User: The target is an Hpt domain-containing protein from Mesorhizobium, possibly just one domain of it. The site is a mostly helical surface with an adjoining loop, and the binder is a nanobody.

Target sequence: MVQNSIFQPVFAPSGEASGGKNMASAPIDITHLAQQTMNDAELQREVLLIFIDQLAAARREIPAAEGEDRTRLAHKLKGAARAVGAFALSDCAERLMLQPDDAQALKQLDGLADEASRFAQLLAG

Starting binder: DVQLVESGGGLVQPGGSLRLSCAASESLSSNDLLAWYRQGPGEQRELVAVITDEDKKKYADSVKGRFTISRDNAKNMVYLLMSNLRPEDTAVYYCNRIFWDPWGQGTQVTVSS

Here is the predicted structure of the unmutated complex.
Amino acid sequence: MVQNSIFQPVFAPSGEASGGKNMASAPIDITHLAQQTMNDAELQREVLLIFIDQLAAARREIPAAEGEDRTRLAHKLKGAARAVGAFALSDCAERLMLQPDDAQALKQLDGLADEASRFAQLLAG
Amino acid sequence: DVQLVESGGGLVQPGGSLRLSCAASESLSSNDLLAWYRQGPGEQRELVAVITDEDKKKYADSVKGRFTISRDNAKNMVYLLMSNLRPEDTAVYYCNRIFWDPWGQGTQVTVSS
């Protein structure tokens, strides 16, 4: 109950017209996540806990890496983020994968990873 | 780092059984969630079964009671025992850690008369 009170979904202005597809302001697409975890609440929680650890590692390791190492780390984050439905984060990771020296994308990635981590923690309870 | 290679697929009649194997190239982390996925013709890859380090097992509704996931950490193996197979189970089956790439080539299961 408190988890639902803390989490307040941000509805897209035109979401109703298309049947509620794509909650653009949410850090994680909850419908996608539920589908990827077979609508199993226990599995979803375990997956979210793993994702939170991966975000913490990425936030430390990606800024500390460069070149091909950063590309590899960004590719890993892109895949994990896409799998859970953190699509904005996944897109930003792809930019770093393609251009590992993009300082603006690196800064944006940290902010997006922080938002996704906080959201995932609230969902996992 | 860790590569997972699937095997054991084949052609089987409806009602039959198959055991799929997944060999890991090195020891799997104790915290890994190991899974079998499948992708039917023209379909998206879907999660079929998951096993945790504590041997908790979860299944998609479409396979509950018919499929069993297991693992043997000493051999670095993950298994999927499929029973009472139906034509709808026809797919390429993949073994992977939850949310990780790269994917293996998979193993084809075809259920047909």

How should I read the comparisons?

Advisor: All structures and outcomes here are computed, not measured. Each mutant is built on the best design so far and compared with it. Numbering is sequential along each chain, with no antibody scheme.

User: The binder's D101, in CDR3, grazes target H75 and G79. Estimate whether D101S improves, impairs or maintains binding.

Advisor: It likely maintains it. S101 makes no lasting contact, which suggests the aspartate contributes little here. The starting design stays.

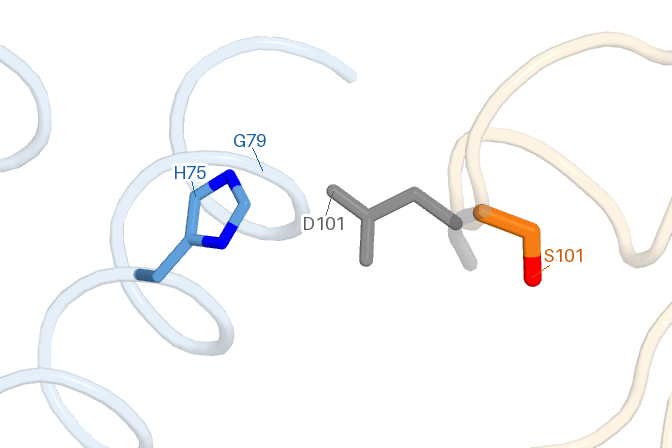
D101S is shown with target H75 and G79, with the old side chain gray, the new one orange and target residues blue. The close-ups each come from a single predicted structure, whose polar contacts are dashed; a bond that most other predictions lack is treated as absent in the text.

User: The binder's L33, in CDR1, rests against target E46 and I50. After L33S, does it bind more or less avidly?

Advisor: Less avidly, the prediction says, so the change is dropped. S33 only brushes E46. A small polar side chain probably cannot replace leucine's hydrophobic contact with I50.

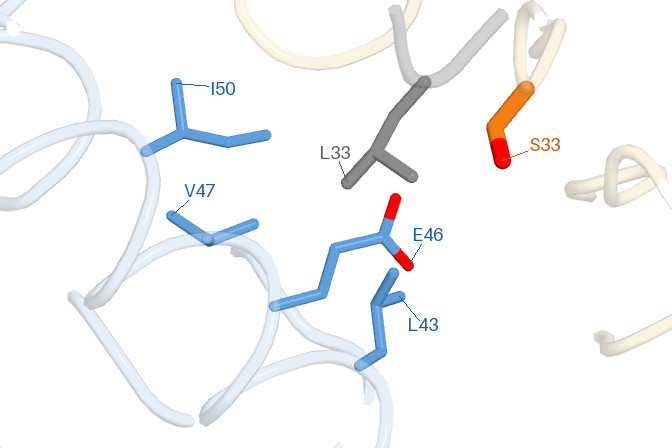
L33S is shown with target L43, E46, V47 and I50.

User: The binder's V50, in CDR2, meets target L43. In CDR3, F99 lies on target V47, A83 and V84, and W100 on Q54. Does V50Y+F99I+W100Y weaken the hold?

Advisor: Yes, the predicted hold is reduced, and the mutant is set aside. Its placement is too uncertain to read contacts from, and no single change can be blamed.

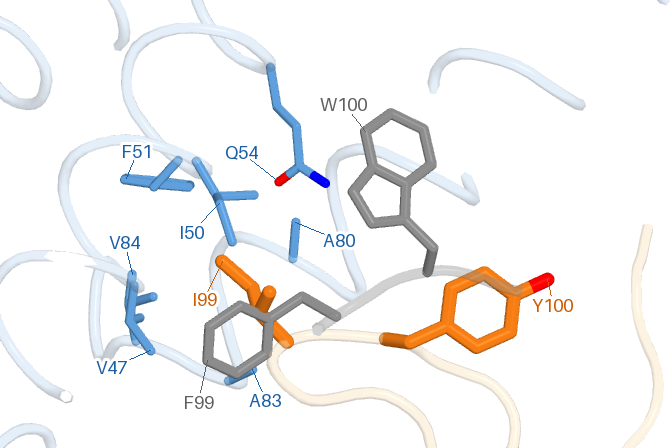
F99I and W100Y are shown with target V47, I50, F51, Q54, A80, A83 and V84.

User: The binder's Y59, in CDR2, skims target M38, while F99 covers V47, A83 and V84. Say whether Y59L+F99G raises binding.

Advisor: It doesn't; it lowers predicted binding and is not kept. No reliable arrangement emerges. Glycine removes a hydrophobic side chain, a plausible cost, but Y59L may matter too.

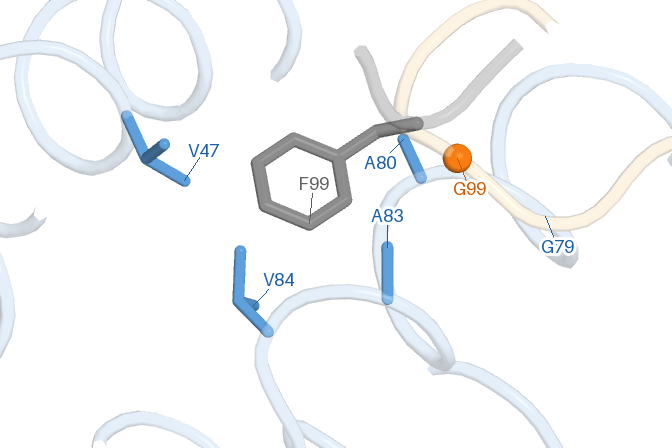
F99G is shown with target V47, G79, A80, A83 and V84.

User: From those same starting contacts, does Y59L+F99Y improve, impair or maintain binding?

Advisor: It likely impairs it, again without a trustworthy pose. Tyrosine's hydroxyl may suit the nonpolar patch poorly, but the shared Y59L could explain both losses. The starting design remains.

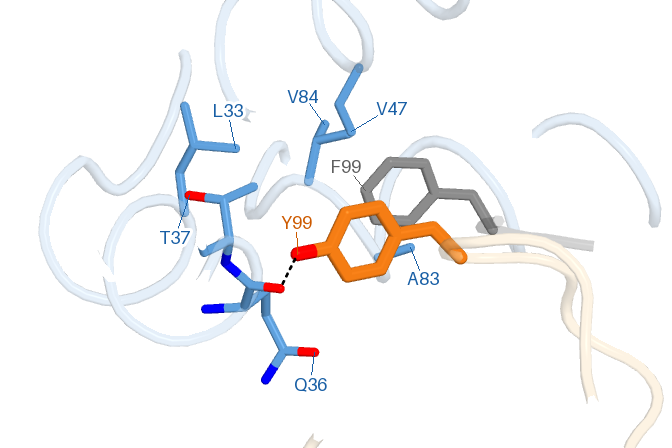
F99Y is shown with the target's L33, Q36, T37, V47, A83 and V84.

User: With F99L alone replacing the ring on target V47, A83 and V84, is binding more or less avid?

Advisor: More avid, by prediction, making this the best design so far. L99 keeps V47 and V84, leaves A83, and reaches I50, F51 and Q54. The binder's D101 also settles against target G79. Branched, flexible leucine probably fits this hydrophobic patch better than a flat ring.

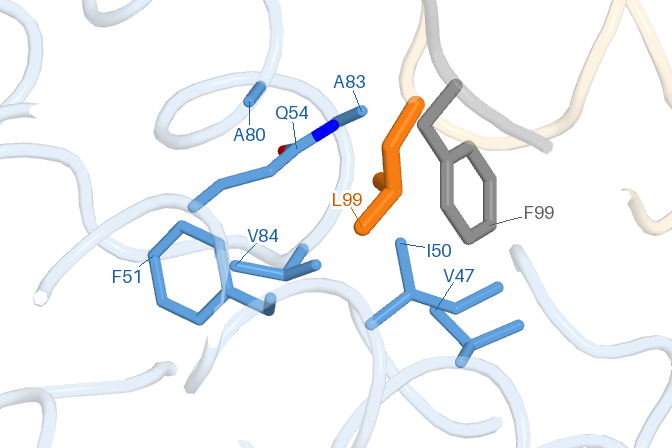
F99L is shown with target V47, I50, F51, Q54, A80, A83 and V84.

User: The binder's K58, in CDR2, lies along target D40, E42 and L43, forming salt bridges with the acids. Y59 grazes M38, and P102 in CDR3 has no stable contact. Does K58L+Y59F+P102R loosen the hold?

Advisor: Yes, the predicted hold is greatly reduced, so the F99L design stays. The binder shifts. L58 touches D40 and L43 without salt bridges, F59 still grazes M38, and R102 presses against the target's like-charged R72. Lost attraction and new repulsion may both contribute.

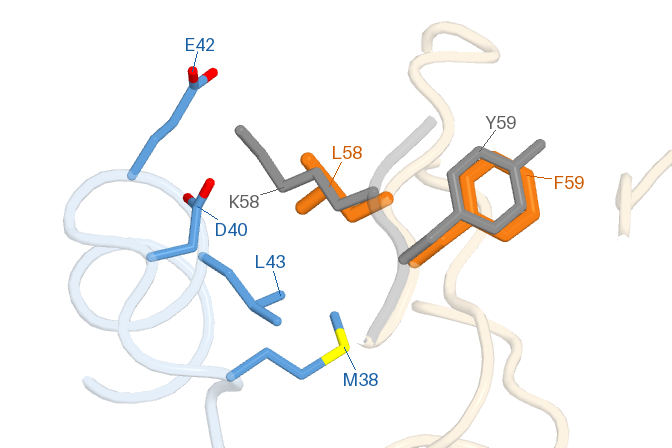
K58L and Y59F are shown with target M38, D40, E42 and L43.

User: The binder's T52, in CDR2, makes no steady contact, and W100 now leans on target K76. Say whether T52I+W100H raises binding.

Advisor: It does in the prediction, and both changes enter the best design so far. I52 nestles against target E42, L43 and E46, while H100 only brushes Q54. The binder's K56 adds packing on E42, and D101 loses its packing on G79. Isoleucine plausibly covers L43 and the glutamates' carbon stems, though neither change is tested alone.

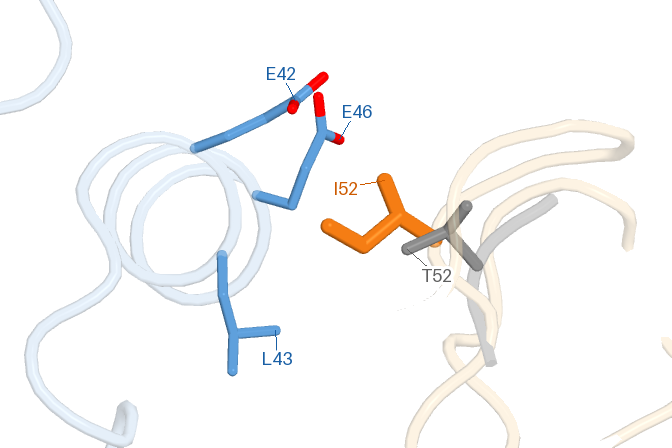
T52I is shown with target E42, L43 and E46.

User: The binder's Y59 still only skims target M38. Estimate the effect of Y59A on binding.

Advisor: It likely impairs it severely, so tyrosine stays. A59 also skims M38, which doesn't explain the loss. However, the binder moves: its K58 gains M38, but its L33, I52 and K56 lose packing on target E46, L43 and E42, respectively. The tyrosine may support the binding surface indirectly.

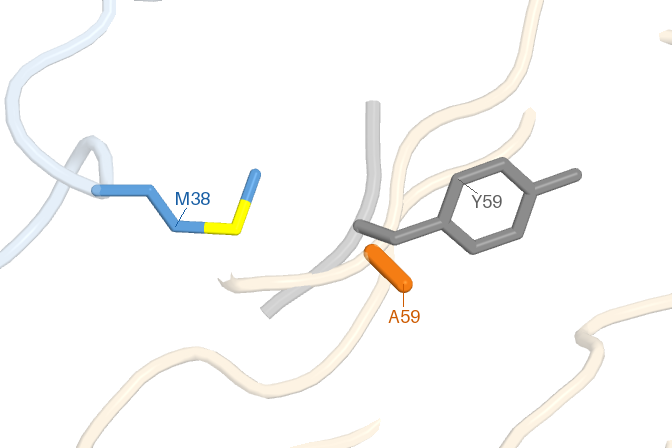
Y59A is shown with target M38.

User: The binder's D53, in CDR2, has no regular partner, and I98 in CDR3 sits on target V47. After D53S+I98V, is binding more or less avid?

Advisor: Apparently neither; predicted binding is about the same, and the pair is not adopted. Although the pose shifts, S53 stays free and V98 keeps V47, so the smaller hydrophobic side chain seems sufficient.

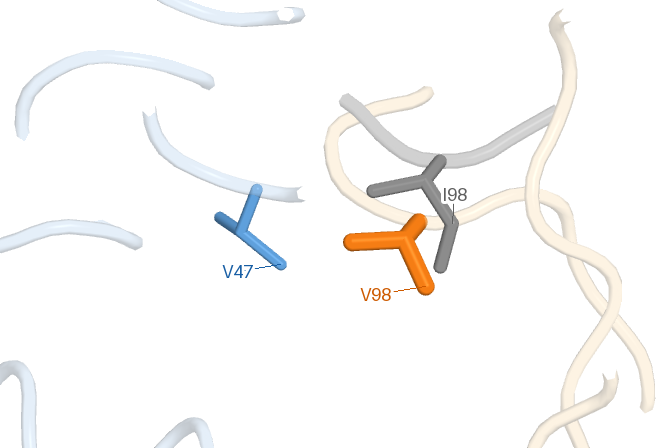
I98V is shown with target V47.

User: The binder's L99 now contacts target V47, I50, F51, A80 and V84, and its backbone hydrogen-bonds to Q54. Does L99G reduce the hold?

Advisor: Yes, the predicted hold drops sharply, and leucine stays. G99 keeps the hydrogen bond, but the packing vanishes and the binder moves. This lone change points to the side chain as an anchor.

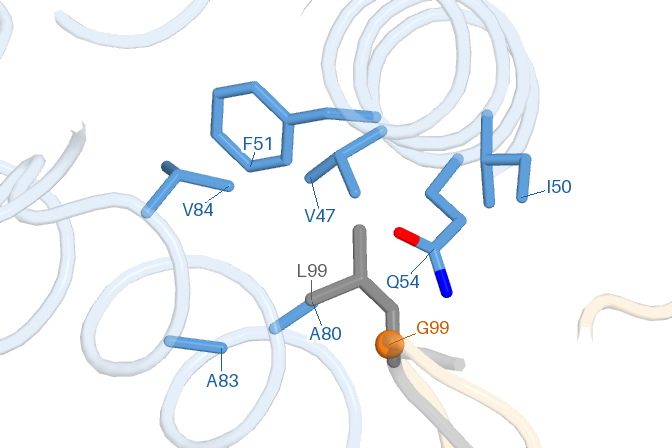
L99G is shown with target V47, I50, F51, Q54, A80, A83 and V84.

User: The binder's L33 rests on target E46 and I50, K58 pairs with D40 and E42, and Y59 grazes M38. Say whether L33A+K58R+Y59R raises binding.

Advisor: It doesn't; predicted binding falls steeply, and nothing is kept. A33 only brushes I50, R58 bridges to D40 but not E42, and R59 grazes M38. The binder's K56 gains a salt bridge to target E46, apparently too little to compensate. Any of the changes could contribute.

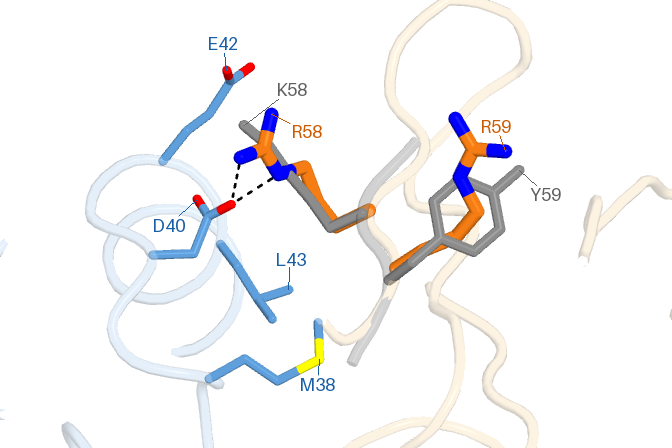
K58R and Y59R are shown with target M38, D40, E42 and L43.

User: The binder's N31, in CDR1, lightly touches target I50, and L99 occupies the hydrophobic patch. Does N31S+L99E improve, impair or maintain binding?

Advisor: It likely impairs it greatly, so both are discarded. S31 touches I50 just as lightly. E99 keeps leucine's packing partners but loses the backbone bond to Q54. Placing a charge among nonpolar residues is the probable cost, though N31S is not ruled out.

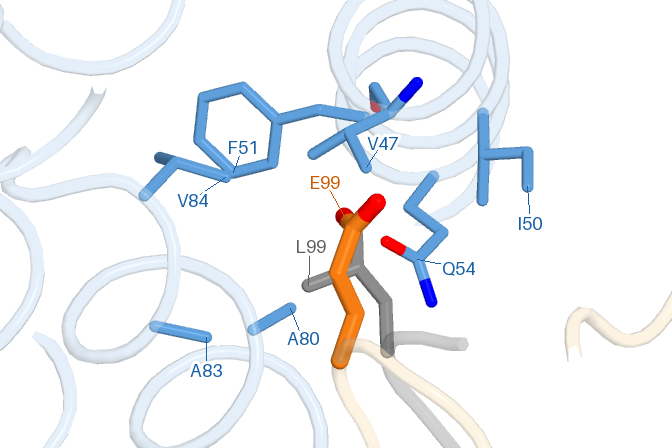
L99E is shown with target V47, I50, F51, Q54, A80, A83 and V84.

User: The binder's K56, in CDR2, forms a salt bridge with target E42, Y59 skims M38, and D101 skims H75. After K56P+Y59H+D101N, is binding more or less avid?

Advisor: Far less avid, the prediction says, and the mutant is dropped. P56 loses contact, H59 skims M38, and N101 brushes H75, K76, G79 and A80. As the binder shifts, its I52 leaves target L43 and E46, and its K58 gains M38 but loses the E42 bridge. Disruption of CDR2 seems likely, through either change there.

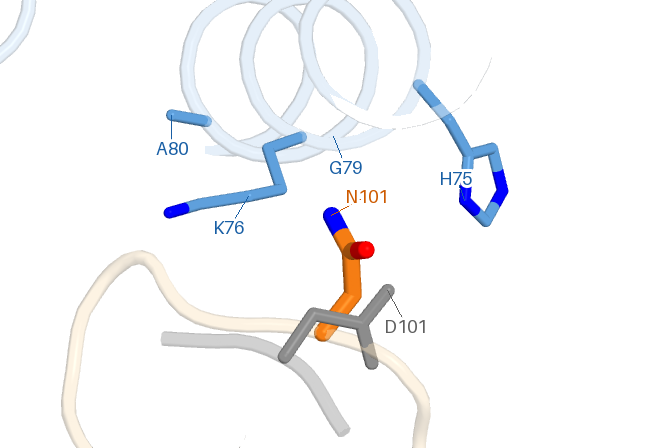
D101N is shown with target H75, K76, G79 and A80.

User: With the binder's Y59 beside target M38 and L99 in the hydrophobic patch, does Y59F+L99E weaken the hold?

Advisor: Yes, the predicted hold is much weaker, so neither is kept. The pose moves, with F59 still grazing M38. E99 contacts V47, I50, F51 and V84 but loses A80 and the Q54 bond. Buried charge is again a suspect, though losing tyrosine's hydroxyl may also hurt.

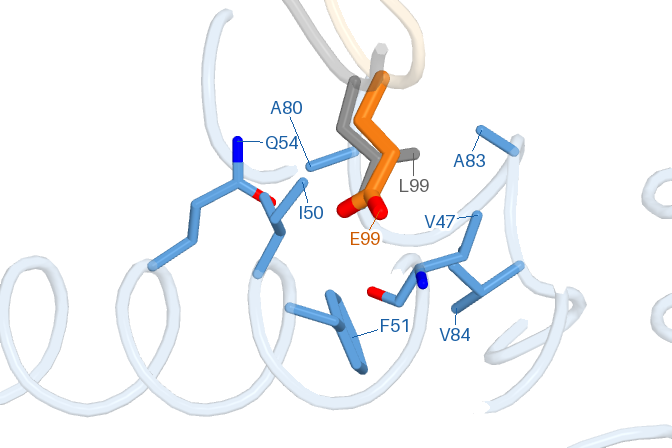
L99E is shown with target V47, I50, F51, Q54, A80, A83 and V84.

User: The binder's D53 is free, I98 sits on target V47, and D101 grazes H75. Say whether D53S+I98V+D101E raises binding.

Advisor: It does, by prediction, and all are kept. S53 remains free, V98 holds V47, and E101 brushes H75 and G79. Since D53S+I98V was about neutral, D101E appears to make the difference in this background. Such faint contacts don't explain why.

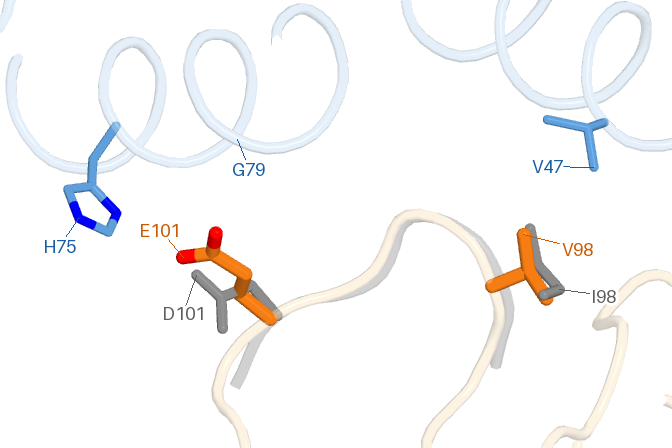
D101E and I98V are shown with target V47, H75 and G79.

User: Which design is best overall?

Advisor: The one carrying T52I+D53S+I98V+F99L+W100H+D101E. It is predicted to bind far better than the start, with a confidently modelled interface.

Final binder: DVQLVESGGGLVQPGGSLRLSCAASESLSSNDLLAWYRQGPGEQRELVAVIISEDKKKYADSVKGRFTISRDNAKNMVYLLMSNLRPEDTAVYYCNRVLHEPWGQGTQVTVSS

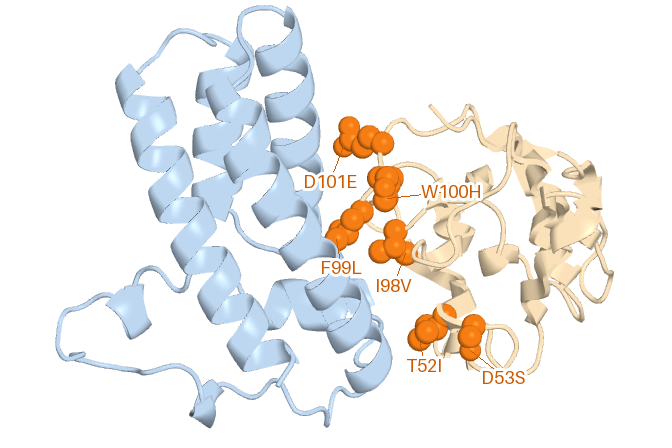
The final complex is shown with the target pale blue, the binder pale orange and side chains that differ from the start as orange spheres.

User: What does this target want from a binder?

Advisor: The predictions favor aliphatic side chains on its helices. Binder L99 covers target V47, I50, F51, A80 and V84, and valine or isoleucine at 98 also meets V47. Binder L33 covers target E46 and I50, V50 and I52 meet L43, and framework L47 rests on M38.

At the acidic edge, they favor binder K56 and K58 pairing with target E42, and K58 with D40, though neither lysine is tested alone. They also favor keeping binder Y59 despite its faint contact, and glutamate at 101 alongside S53 and V98.

They argue against small side chains at binder positions 33, 59 and 99. Less certainly, because other changes accompany them, they disfavor an acid at 99 and a positive charge near target R72.